Biochemist: The target is a DUF294 domain-containing protein: MAWSATTITSVNLINDVIPKLKTVEFILQGKLQQAIDHGPSAENRTKYQLLQQEFELELLMIQMNLEHLLHRYTQDLQPTAGRLDNKVLDLDDNERVAITAVYQLYERVCAITTKL

The starting minibinder is: MSESDRRILRRMKTVLKQLAKIEENPEVREMAEDMIYAIETGEPDDPGAITSGAERLLEALRRAFRS

Structural biologist: All the structures and binding effects we discuss are computed predictions, not experimental measurements.

Biochemist: What do Q18K in the binder's first helix and F65R in its third do?

Structural biologist: Together they are predicted to strengthen binding. F65 rests against target L51, whereas R65 forms a salt bridge with target E54, lies against target L50 and hydrogen-bonds to its backbone. K18 only grazes target Q53, which Q18 packs against. The new charge pairing may help, though neither substitution is tested alone. This design becomes the reference, on which we build.

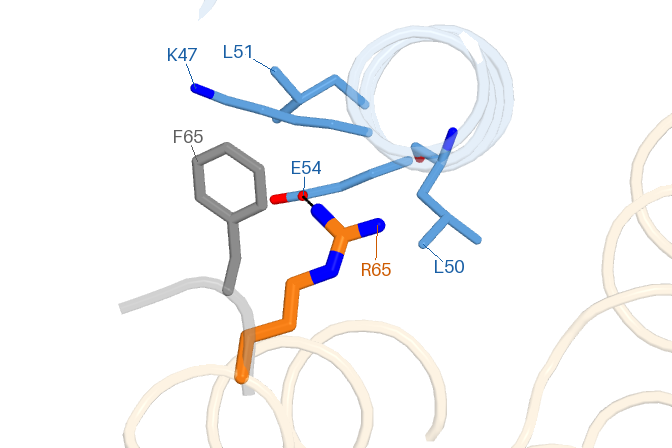
F65R near target K47, L50, L51 and E54, with the old side chain gray, the new one orange and target residues blue. Only one of the repeated predictions is pictured each time, with dashes for its possible hydrogen bonds; the text counts only contacts that most of the models share.

Biochemist: How about D5N in the first helix, with P47L, L58Y and L61K in the third?

Structural biologist: The calculation strongly disfavors them. Y58 gains a hydrogen bond to target R108 but gives up the leucine's contact with target L57. K61 no longer packs against target E54, and L47 loses the proline's hold on target M64. N5 removes a repulsion with target E67, but the lost packing probably outweighs that relief.

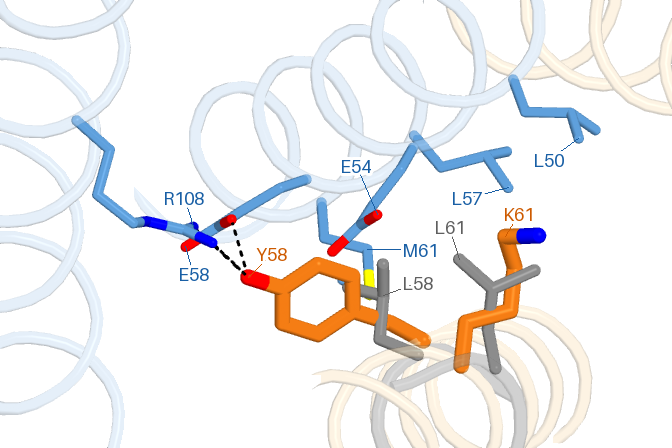
L58Y and L61K beside target L50, E54, L57, E58, M61 and R108.

Biochemist: And M12Y with K18D, both in the first helix?

Structural biologist: That pair is predicted to weaken binding greatly. Y12 touches target L57 and L60 as methionine does, and position 18 still only brushes target Q53. Elsewhere, binder L58 loses target M61, and binder R11 trades its hydrogen bond to target Q63 for a salt bridge with target E56. These shifts don't clearly explain so large a drop.

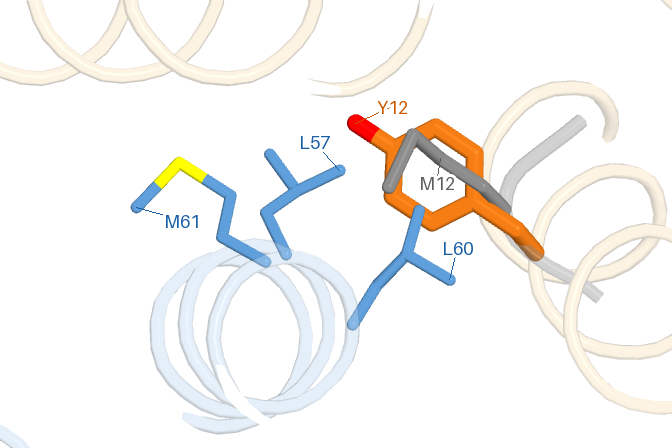
M12Y with target L57, L60 and M61.

Biochemist: What happens with E55P and L61F in the third helix?

Structural biologist: They are predicted to impair binding severely. Locally, contact increases: P55 packs against target M61, which the glutamate hardly reaches, and F61 adds target L50 while keeping E54. However, binder I50 and T51 lose target M64 and M61, respectively. Proline lacks the backbone hydrogen a helix uses for bonding, so it may disturb this stretch.

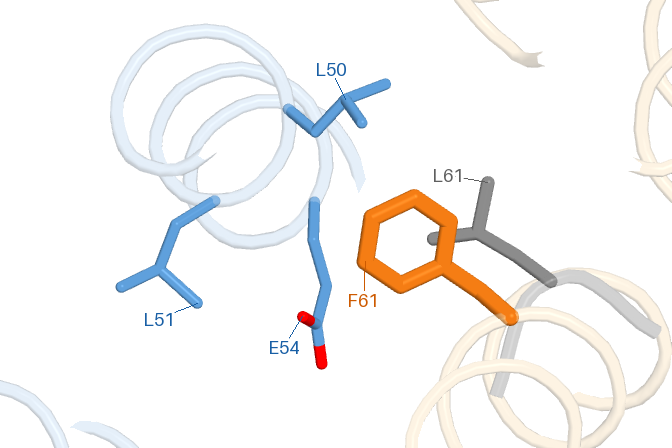
L61F near target L50, L51 and E54.

Biochemist: Suppose L61F is paired with P47I instead?

Structural biologist: Predicted binding is about the same, so the reference stays. I47 meets target M64 as proline does, and F61 again spans target L50 and E54. Binder I50 and T51 lose their packing here too, so that loss alone cannot explain the previous design. The comparison points toward E55P as the problem there.

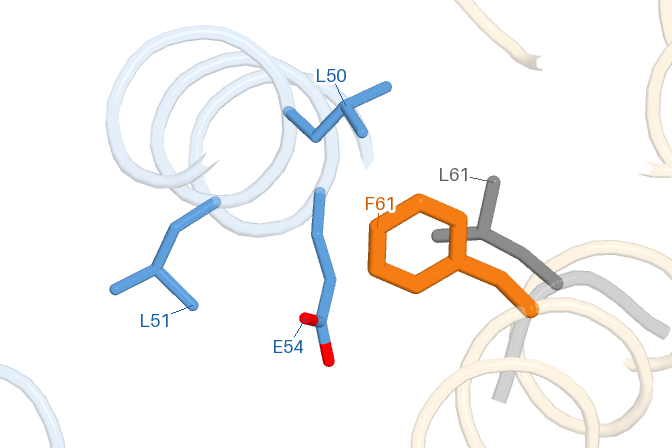
L61F in this pairing, alongside target L50, L51 and E54.

Biochemist: What about R11E in the first helix, plus L58I, L61I and R65M?

Structural biologist: The calculation has no real preference, and none is kept. Both isoleucines preserve the leucines' contacts. E11 still lies against target L60 but loses the arginine's salt bridge to target E25 and hydrogen bond to Q63. M65 gives up the bridge to target E54 and packs against target L50 and L51. Those polar links appear replaceable, at least in this combination.

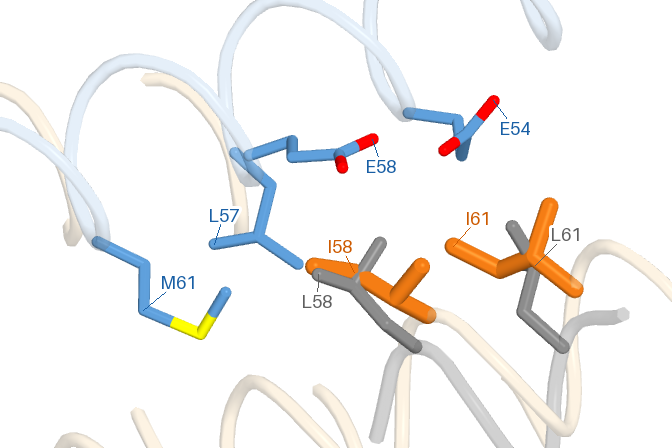
L58I and L61I with target E54, L57, E58 and M61.

Biochemist: How do two glutamates fare, K18E and L58E?

Structural biologist: They are predicted to weaken binding. E18 settles against target Q53. The glutamate at binder position 58 keeps the leucine's packing partners but brings negative charge beside target E54 and E58, and binder R62 loses its bridge to E54. Repulsion at this acidic patch is a likely cause.

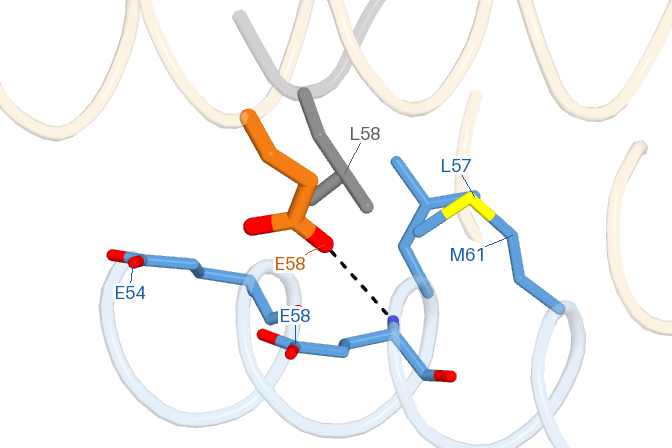
L58E among target E54, L57, E58 and M61.

Biochemist: What of V15T and K21R in the first helix, with P47V and E55L in the third?

Structural biologist: This design is favored by the calculation and becomes the reference. V47 reaches target H68 as well as M64. L55 packs against target M61 and V97, a nonpolar surface that plausibly suits leucine better than glutamate. T15 adds target L57 to the valine's contacts with Q53 and E56, while position 21 still has no lasting contact. Binder D5 also gains a hydrogen bond to target H68. The credit belongs to the whole set.

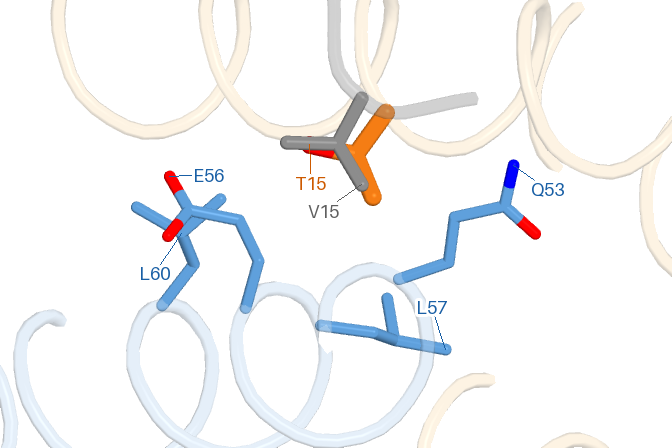
V15T beside target Q53, E56, L57 and L60.

Biochemist: From there, what do L16W in the first helix and R62K in the third do?

Structural biologist: They are predicted to weaken binding sharply. R62 forms salt bridges with target E54 and E58; K62 loses them yet remains near the positive target R108. Lysine may lack the reach of arginine's broad charged tip. W16 keeps the leucine's contact with target L57, but binder M12 loses its own, so crowding could contribute.

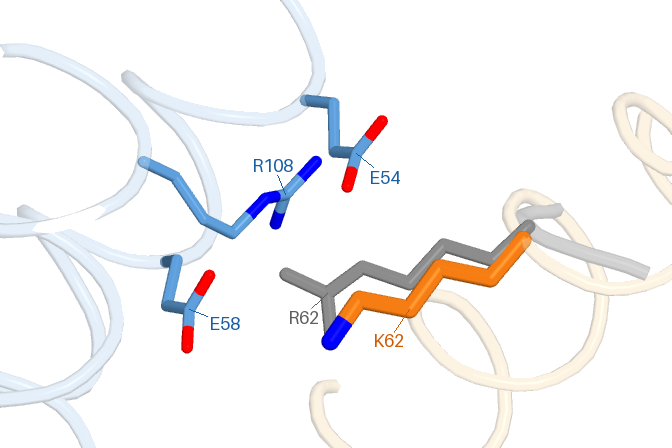
R62K with target E54, E58 and R108.

Biochemist: And I8D, L19V, L57M and R62E, across the same two binder helices?

Structural biologist: That combination is heavily disfavored by the calculation. I8 lies across target L60, Q63 and M64, while D8 retains only M64 and sits near the negative target E67. E62 loses the bridges to target E54 and E58. Binder V19 and M57 change little in their contacts, so I suspect the added acids.

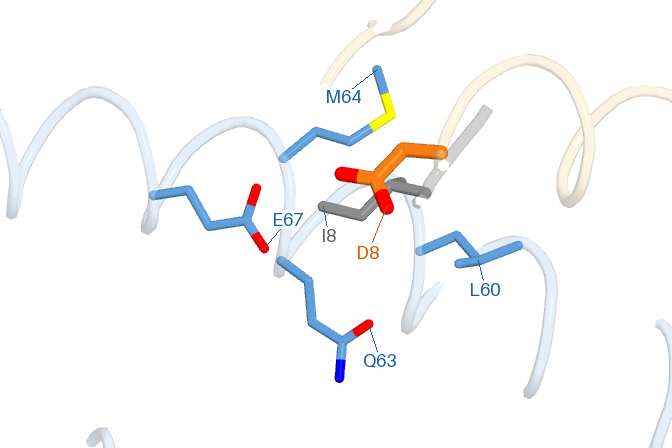
I8D near target L60, Q63, M64 and E67.

Biochemist: What about I22L at the end of the first helix and E23T in the adjoining loop?

Structural biologist: The pair is predicted to improve binding, giving a new reference. L22 packs against target Q49 and L50, where isoleucine meets L50 and Q53. T23 skims target L50, whereas E23 has no stable partner. Binder K18 and L19 now settle against target Q53, although R65 loses target L50. This end of the helix may simply fit better.

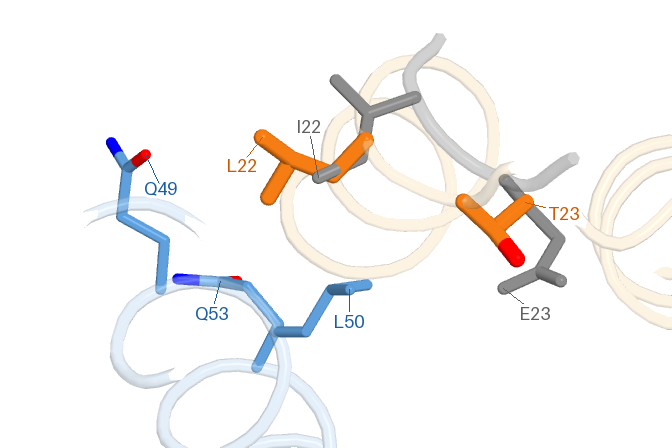
I22L and E23T beside target Q49, L50 and Q53.

Biochemist: How do I50Y and A54M in the third helix compare?

Structural biologist: They leave predicted binding essentially unchanged and are not adopted. M54 touches target L57 and M61, as alanine already does, and Y50 makes only glancing contact with target M64, where isoleucine packs. The extra bulk finds no new partners.

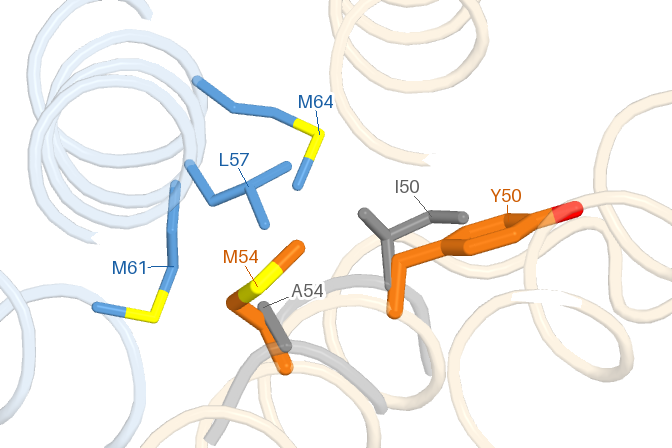
A54M and I50Y with target L57, M61 and M64.

Biochemist: And the binder substitutions I8Y, T15P, L57V and R63E?

Structural biologist: The calculation neither favors nor disfavors them, so the reference stands. Y8 keeps the isoleucine's partners and adds target E67. P15 preserves the threonine's contacts, binder V57 still meets target L57, and binder position 63 stays off the interface. Proline is apparently tolerated at this spot in the first helix.

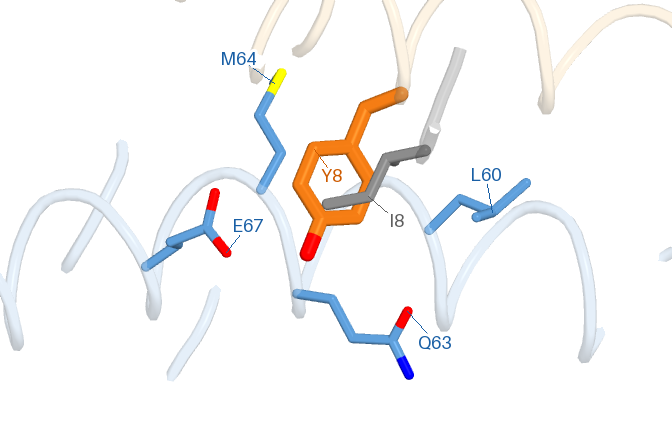
I8Y alongside target L60, Q63, M64 and E67.

Biochemist: What comes of T23V with R65A?

Structural biologist: Little changes in predicted binding, and neither is retained. V23 brushes target L50 as threonine does. A65 loses the salt bridge to target E54, while binder R62 gains packing there and binder L19 reaches target L57. The bridge from position 65 again seems dispensable.

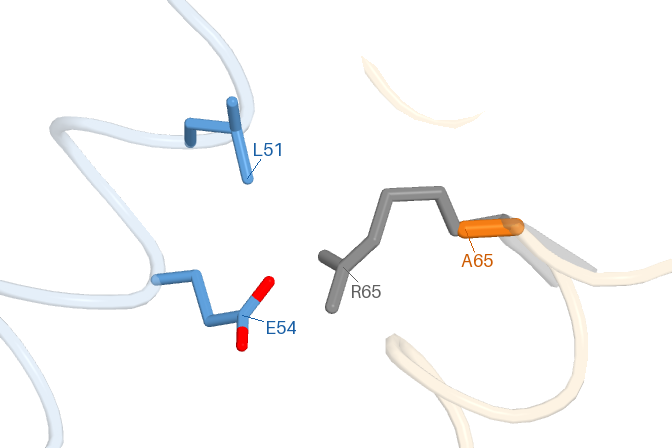
R65A near target L51 and E54.

Biochemist: And R11K with V47I?

Structural biologist: They come out about level in the calculation, leaving the reference in place. I47 matches valine's contacts with target M64 and H68. K11 stays against target L60 but loses the links to target E56 and Q63, which suggests those polar interactions are not essential.

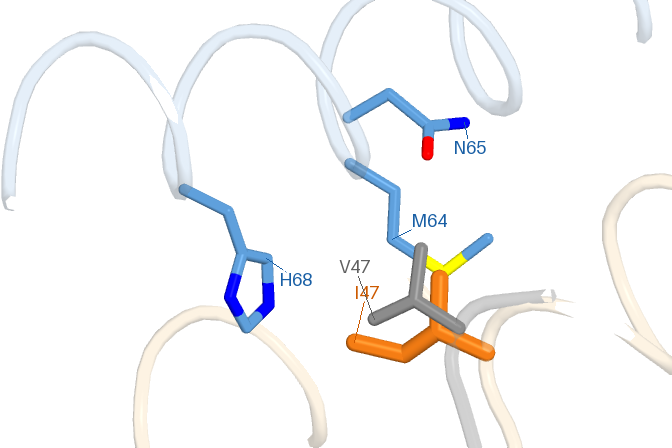
V47I with target M64, N65 and H68.

Biochemist: How about K18L, L22W, V47L and L55F?

Structural biologist: These are predicted to impair binding greatly. W22 barely reaches target Q49 and L50, where leucine packs, and L18 loosens from target Q53. L47 keeps target M64 but loses H68, while F55 retains target V97. Poorer fit at both ends of the interface may be responsible.

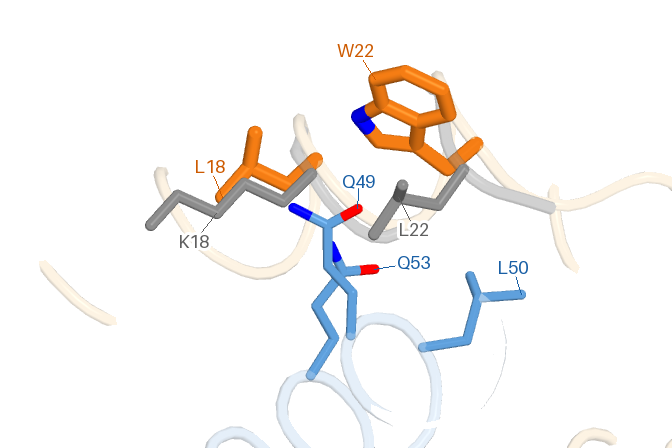
L22W and K18L beside target Q49, L50 and Q53.

Biochemist: What if the first helix takes I8W, R11F, K18N and L19Y?

Structural biologist: The design is strongly disfavored by the calculation. In the reference, I8 and R11 contact target L60 and Q63, and K18 and L19 meet target Q53. Three added aromatic side chains might crowd that face, but the binder cannot be placed reliably, so its new contacts are unknown.

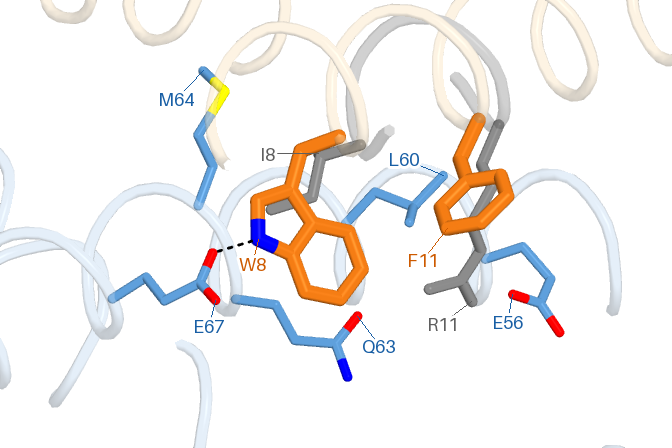
I8W and R11F with target E56, L60, Q63, M64 and E67.

Biochemist: What does L16W do alongside L19M?

Structural biologist: Together they are predicted to weaken binding. W16 still touches target L57, and M19 extends from target Q53 to L50 and L57, while binder T15 loses target E56. With contacts mostly gained, the cause is unclear. Both designs containing W16 fare poorly, which casts suspicion on it without isolating it.

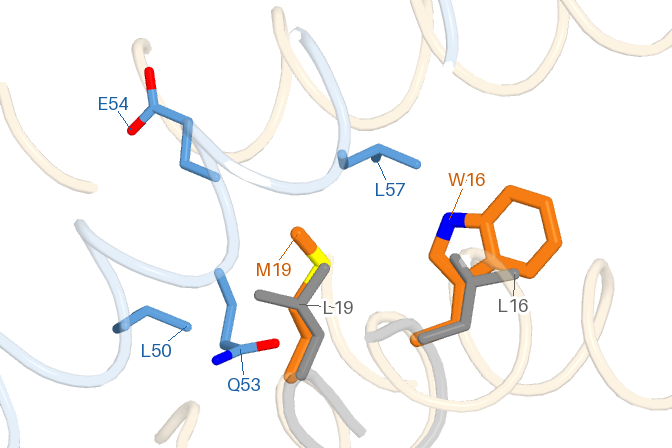
L19M and L16W near target L50, Q53, E54 and L57.

Biochemist: And S4T near the binder's start, with L22F, V47F and L61Y?

Structural biologist: That set is predicted to impair binding severely. In the reference, S4 hydrogen-bonds to target E67, L22 meets target Q49 and L50, V47 meets target M64 and H68, and L61 meets target E54. No trustworthy arrangement emerges after the substitutions, so crowding by the rings is only a guess.

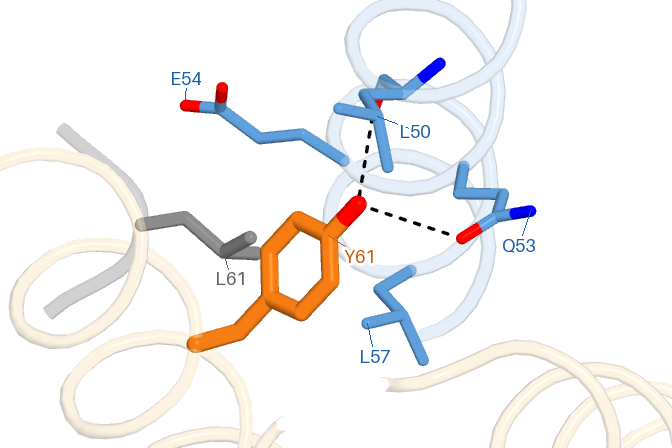
L61Y with target L50, Q53, E54 and L57.

Biochemist: Which design is best overall?

Structural biologist: The reference carrying V15T, Q18K, K21R, I22L, E23T, P47V, E55L and F65R. The calculation strongly favors it over the start and models its interface with confidence. Its sequence is: MSESDRRILRRMKTTLKKLARLTENPEVREMAEDMIYAIETGEPDDVGAITSGALRLLEALRRARRS

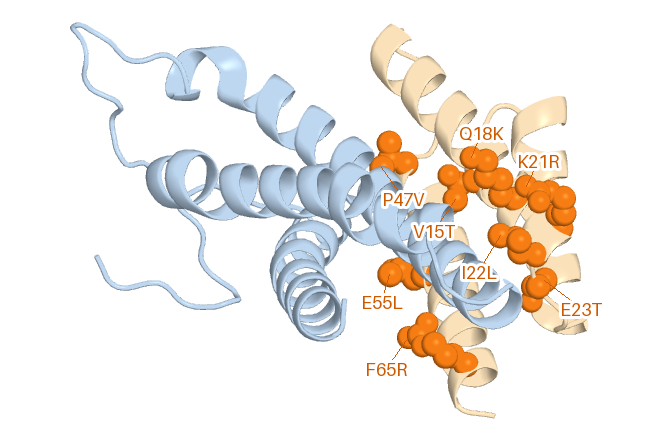
The whole final complex, with the target pale blue, the binder pale orange and side chains that differ from the start as orange spheres.

Biochemist: So what does this target want from a binder?

Structural biologist: The predictions favor two helices covering target L57, L60, M61 and M64 with mostly nonpolar side chains, here binder I8, M12, L16, V47, I50, A54, L57 and L58. Around that core, the favored sets place moderately sized residues: T15 against target Q53 and E56, L22 against target Q49 and L50, and L55 against target V97.

At the acidic target E54 and E58, they favor arginine at binder position 62 and an uncharged, branched side chain at 58. Binder S4 and D5 offer hydrogen bonds to target E67 and H68, while the polar links from binder R11 and R65 appear negotiable.

The predictions argue against acids at binder positions 8, 58 and 62, proline at 55, tryptophan at 16, and several added aromatic rings at once. Each warning is inferred from combined substitutions, and tyrosine at 8 or phenylalanine at 61 can be tolerated. Overall, the calculation favors a snug fit and compatible charge over added bulk.